Variants of a minibinder against a DUF960 domain-containing protein

The target was a DUF960 domain-containing protein from Clostridiaceae.

Target sequence: MDRKMFSGNRYMTKGIQTFLRPDLQILLWDLIDGLDVEKDYLQVFKLEMKEEDLKLTHQQENPDYSVSYTVKVDHPSIHQEEKIFVIDDGDYATMMFASEY

Starting binder: NPKPEVDEDKWTGEEKRIFNAMPEEAKEIFLDFVANSMDPKKKTIEVEPLAEWLSLVREHMGPAAETARRLYLVIVPRVVAANQ

All structures described here, and every gain, loss or lack of change in binding, were computed rather than measured.

1. The first mutant carried R70->H in binder helix 4, where the arginine formed a salt bridge with target D74. Predicted binding was essentially unchanged, so the starting design remained the template. The histidine only grazed target H75, and hydrogen bonds from binder K43 and Y72 to the target backbone disappeared. Apparently the salt bridge was dispensable.

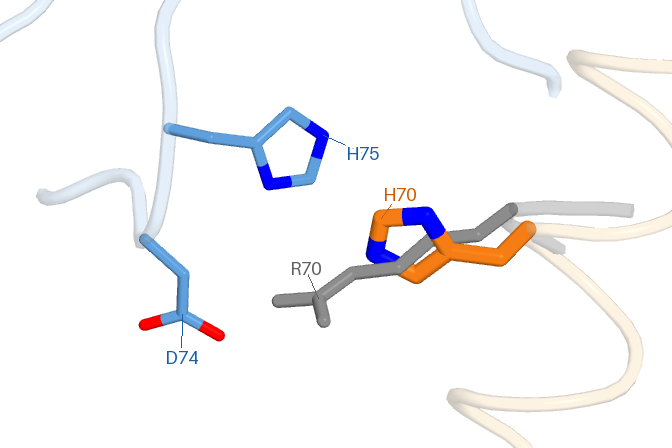
R70->H beside target D74 and H75, with the old side chain gray, the new one orange and target residues blue. Dashes in these pictures mark polar contacts in a single prediction; the discussion ignores those that don't recur across predictions.

2. L50->Y + A51->I changed helix 3, where L50 lay against target M12, P22 and Q25 and A51 just reached target I26. The pair was predicted to impair binding. The binder could not be placed reliably. Two larger side chains may have crowded this surface, though their effects could not be separated.

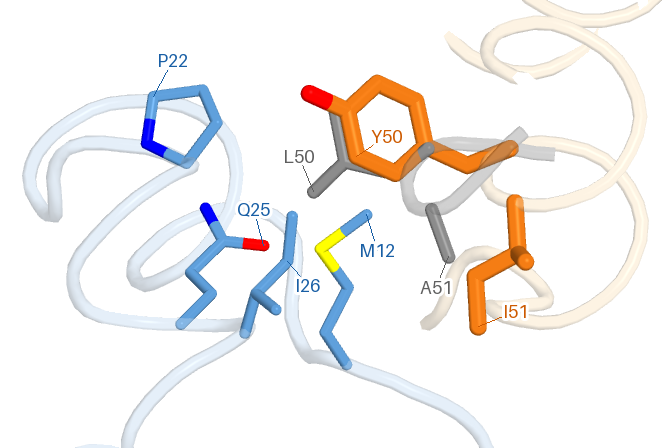
L50->Y + A51->I with target M12, P22, Q25 and I26.

3. R58->K + P77->S replaced a helix 3 arginine that brushed target D23 and a helix 4 proline resting on target T18. This mutant was predicted to improve binding and became the template. K58 made no persistent contact, S77 still rested on T18, and binder K43 and Y72 lost their hydrogen bonds to the target backbone. These contacts did not explain the gain.

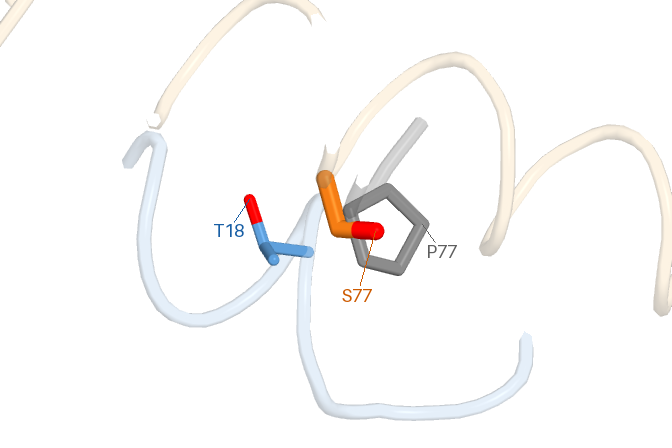
P77->S beside target T18.

4. V47->Q altered a helix 3 valine that shared a backbone hydrogen bond with target R10 and nestled among target R10, Y11, M12 and W29. The prediction was impaired binding. Glutamine kept the hydrogen bond and the contacts with R10 and W29 but lost Y11 and M12, suggesting that this largely nonpolar patch preferred a compact hydrophobic group to an amide.

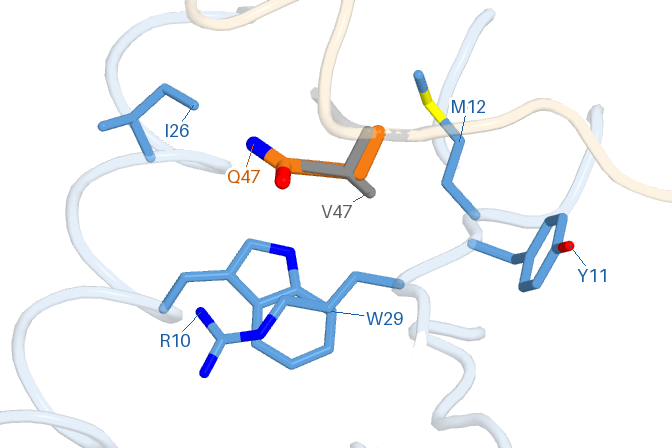
V47->Q among target R10, Y11, M12, I26 and W29.

5. Farther along helix 3, L54->F replaced a leucine lying against target P22, D23 and I26. It was predicted to impair binding severely, and no dependable model of the complex emerged. Since both residues are hydrophobic, the likely problem was the size and rigid shape of the ring.

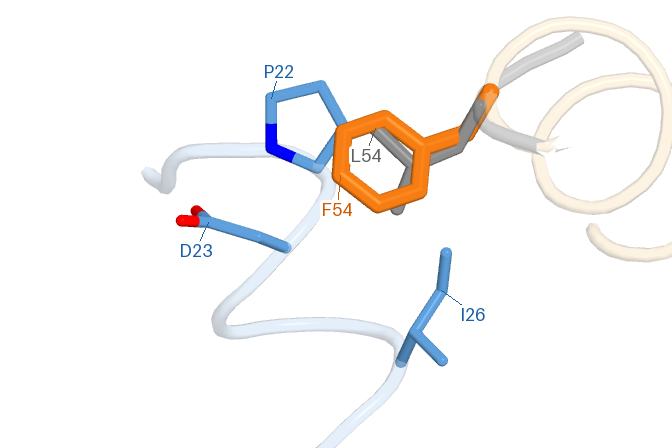
L54->F with target P22, D23 and I26.

6. L50->S + S77->L changed the leucine covering target M12, P22 and Q25 and the serine on target T18. Together they were predicted to impair binding greatly, leaving the binder's position uncertain. A small polar serine would plausibly leave the methionine and proline poorly covered, but L77 may also have contributed.

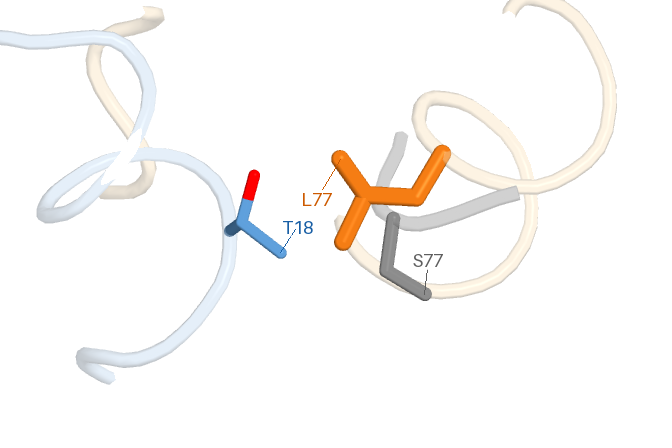
S77->L beside target T18, with the mutant superposed on the template's pose.

7. E66->R reversed the charge of a helix 4 glutamate close to another acid, target D74. Predicted binding was sharply impaired. With no trustworthy bound structure, there was no evidence of a new salt bridge. The glutamate may have helped offset the positive charge of binder R69 and R70 and target R21, which another arginine would only increase.

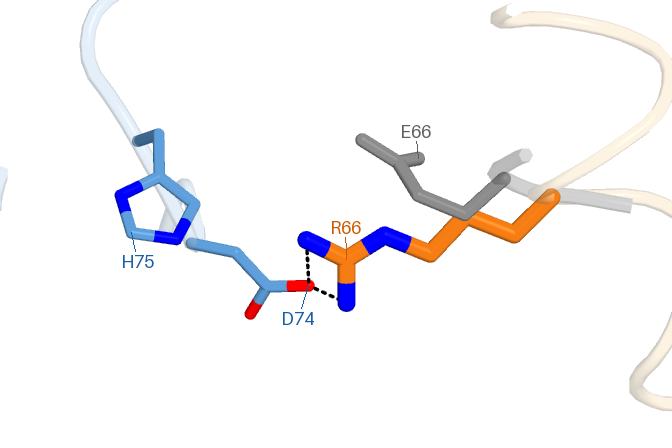
E66->R near target D74 and H75.

8. N36->G + E46->D affected a helix 2 asparagine at the edge of target K14 and a strand glutamate lying on target Y11. The mutations were predicted to impair binding markedly, and the docking was unresolved. Glycine could have loosened the helix, while aspartate, shorter and less suited to strands, could have weakened the contact with Y11.

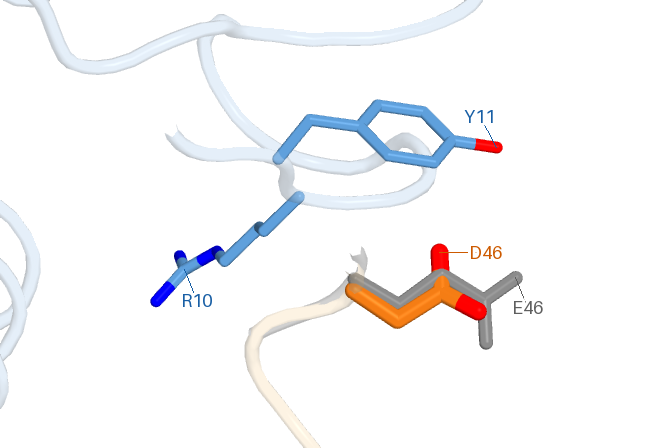
E46->D beside target R10 and Y11.

9. In helix 4, L73->K replaced a leucine that leaned on target R21. This was predicted to impair binding. The lysine only skimmed target T18, binder R69 no longer lay near R21, and binder L50 lost target Q25. Leucine can cover the aliphatic stem of an arginine, whereas lysine was probably repelled by its charge.

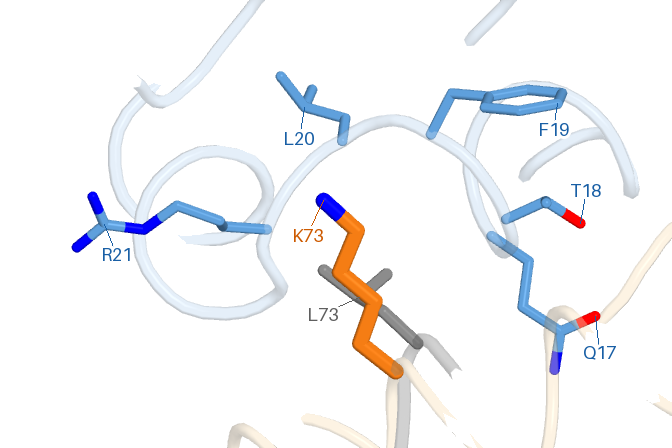
L73->K with target Q17, T18, F19, L20 and R21.

10. D39->E + V76->A changed a loop aspartate whose backbone hydrogen-bonded to target K14 and a helix 4 valine touching target Q17. A large impairment of binding was predicted, without a credible bound arrangement. Alanine may have left a gap over Q17, or glutamate may have disturbed the loop.

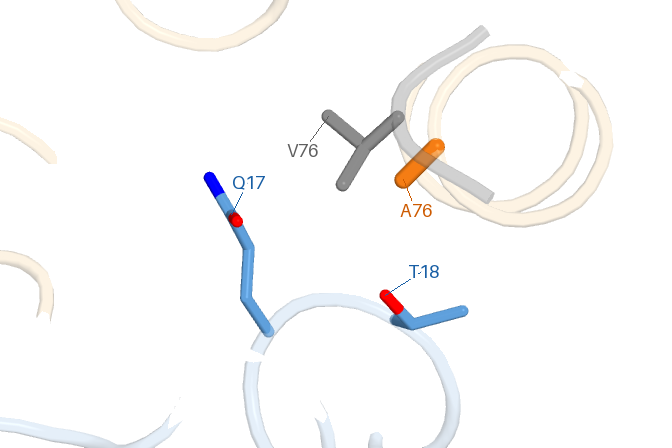
V76->A beside target Q17 and T18.

11. L50->M + W53->K involved the leucine on target M12, P22 and Q25 and a tryptophan one turn away that had no consistent target contact. Binding was predicted to be heavily impaired, and the new contacts could not be established. The tryptophan may have supported the binder's fold, or flexible methionine may have fitted less well than leucine.

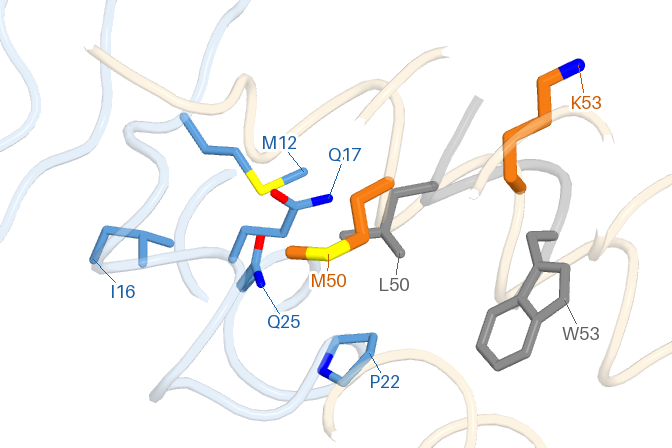
L50->M + W53->K superposed on the template's pose, with target M12, I16, Q17, P22 and Q25.

12. K42->R + E66->P replaced a loop lysine, hydrogen-bonded through its backbone to target K14, and the glutamate near target D74. The combination was predicted to impair binding strongly. R42 kept the backbone bond, P66 had no lasting target contact, and binder R70 lost a hydrogen bond to target H75. Proline, which removed the acid and could distort helix 4, seemed the likelier cause, but it was not tested alone.

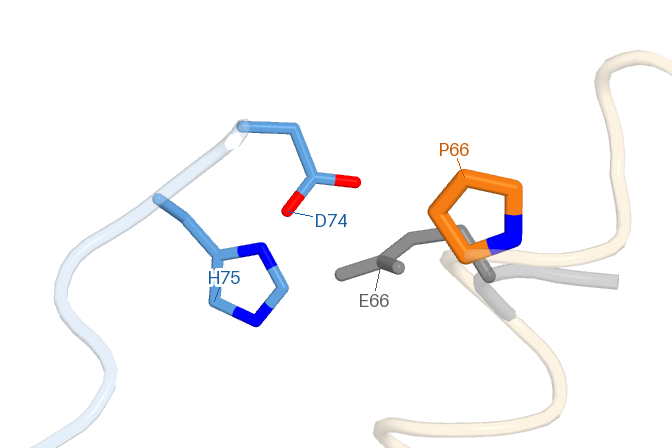
E66->P near target D74 and H75.

13. R69->I removed a helix 4 arginine that lay against target D23 and formed a salt bridge with it, but also sat near the like charge of target R21. The mutation was predicted to improve binding greatly and was carried into the template. Isoleucine lightly touched target R21, P22 and D23, and binder E66 gained a salt bridge to R21, although binder L50 lost target Q25. Relieving the repulsion and pairing R21 with an acid probably outweighed the lost bridge to D23.

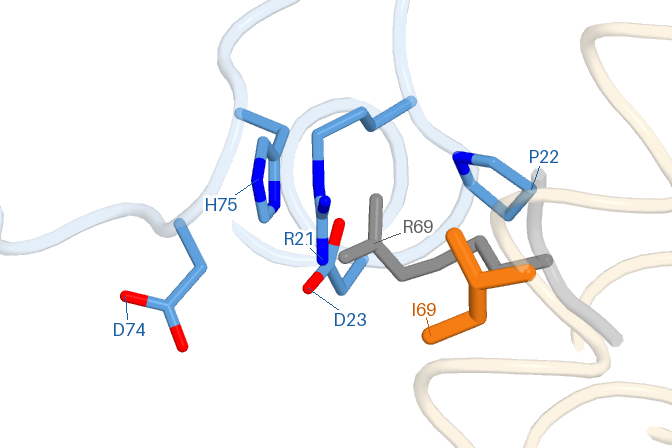
R69->I with target R21, P22, D23, D74 and H75.

14. V47->R + L50->A changed the valine set among target R10, Y11, M12 and W29 and the leucine now covering target M12 and P22. This mutant was predicted to impair binding severely and had no well-defined placement. A long, charged side chain near R10 and reduced hydrophobic cover over M12 were both plausible causes.

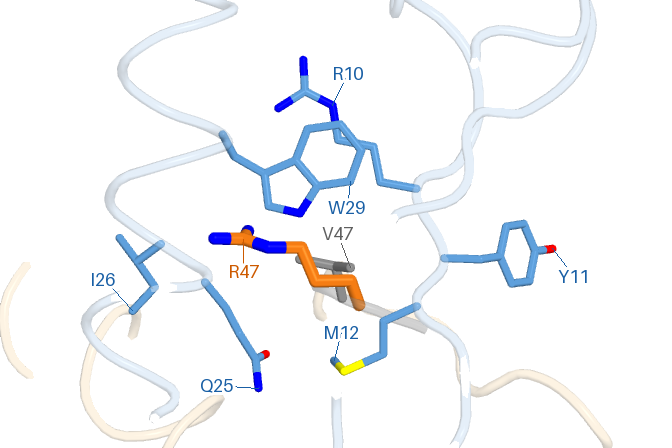
V47->R among target R10, Y11, M12, Q25, I26 and W29.

15. In S37->E + R70->Y, the original helix 2 serine hydrogen-bonded to target Q17 and, through its backbone, to target K14, while the arginine touched and hydrogen-bonded to target H75. Impaired binding was predicted. E37 kept both bonds, lay against K14 and added a bond to target T18. However, Y70 touched H75 without a hydrogen bond, and binder V76 lost Q17. Those losses, or the cost of partly burying a carboxylate, may have outweighed the additions.

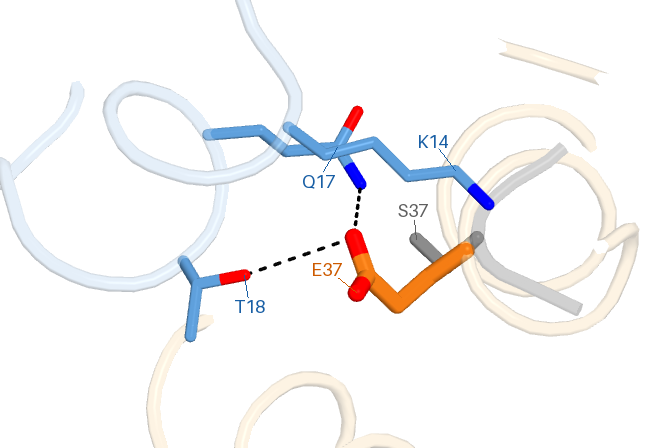
S37->E beside target K14, Q17 and T18.

16. L50->Y + W53->I replaced the leucine on target M12 and P22 and the tryptophan, which in this template also met P22. The pair was predicted to impair binding drastically, and no reliable complex was obtained. As in mutant 2, tyrosine may have been too bulky, although a second mutation accompanied it both times.

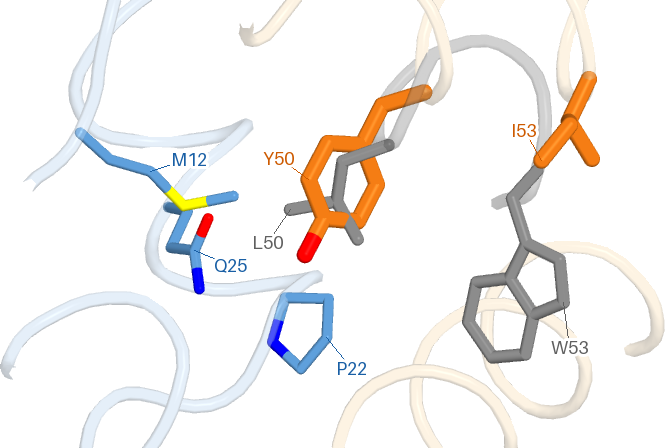
L50->Y + W53->I with target M12, P22 and Q25.

17. S37->A + S77->P changed the serine bonded to target K14 and Q17 and the serine that by now only grazed target T18. These mutations were predicted to improve binding, and both were kept. A37 retained just the backbone bond to K14, and the restored proline sat against T18. Binder F33 and K43 regained backbone hydrogen bonds to Q17 and K14, respectively, and binder L50 again reached target Q25. The two nonpolar residues may have seated the binder more snugly, but neither could be credited alone.

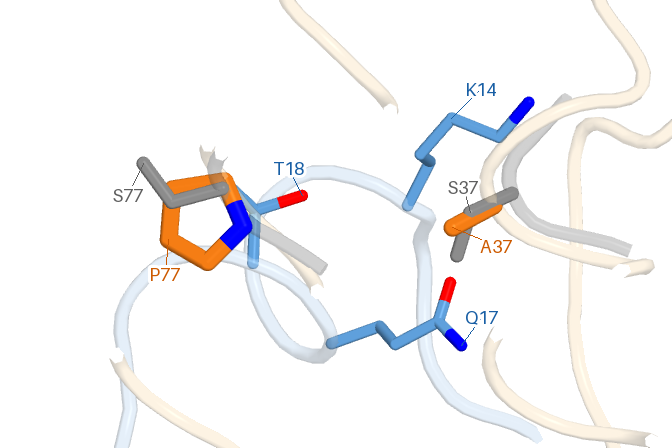
S37->A + S77->P with target K14, Q17 and T18.

Mutant 17 ranked highest in the series, with predicted binding far better than that of the starting design. Because P77 had been restored, its net mutations were S37->A + R58->K + R69->I.

Final binder: NPKPEVDEDKWTGEEKRIFNAMPEEAKEIFLDFVANAMDPKKKTIEVEPLAEWLSLVKEHMGPAAETAIRLYLVIVPRVVAANQ

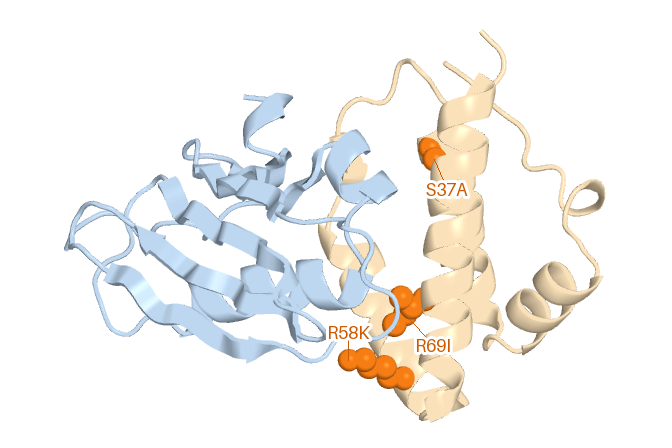
The final complex, with the target pale blue, the binder pale orange and side chains that differ from the start as orange spheres.

The predictions favored a binder combining backbone hydrogen bonds with closely fitted hydrophobic side chains. In the confidently modelled final interface, binder I45 and V47 paired with the backbone of target M12 and R10, while backbone groups of binder N36, A37, D39, K42 and K43 held target K14. Helix 3 did best with branched aliphatic residues: V47 against target Y11, M12 and W29, L50 against target M12, P22 and Q25, and L54 against target D23 and I26. Binder W53 added cover over target P22.

Near target R21, the preferred binder residues were an acid at 66 and nonpolar side chains at 69 and 73. Around target Q17 and T18, the best design used compact nonpolar A37, V76, P77 and V80, plus a hydrogen bond from Y72. The predictions argued against positive charge at binder positions 66, 69 and 73, a long polar residue at 47 and an aromatic ring at 54. They also discouraged replacing binder L50 or W53, though that evidence came only from double mutants.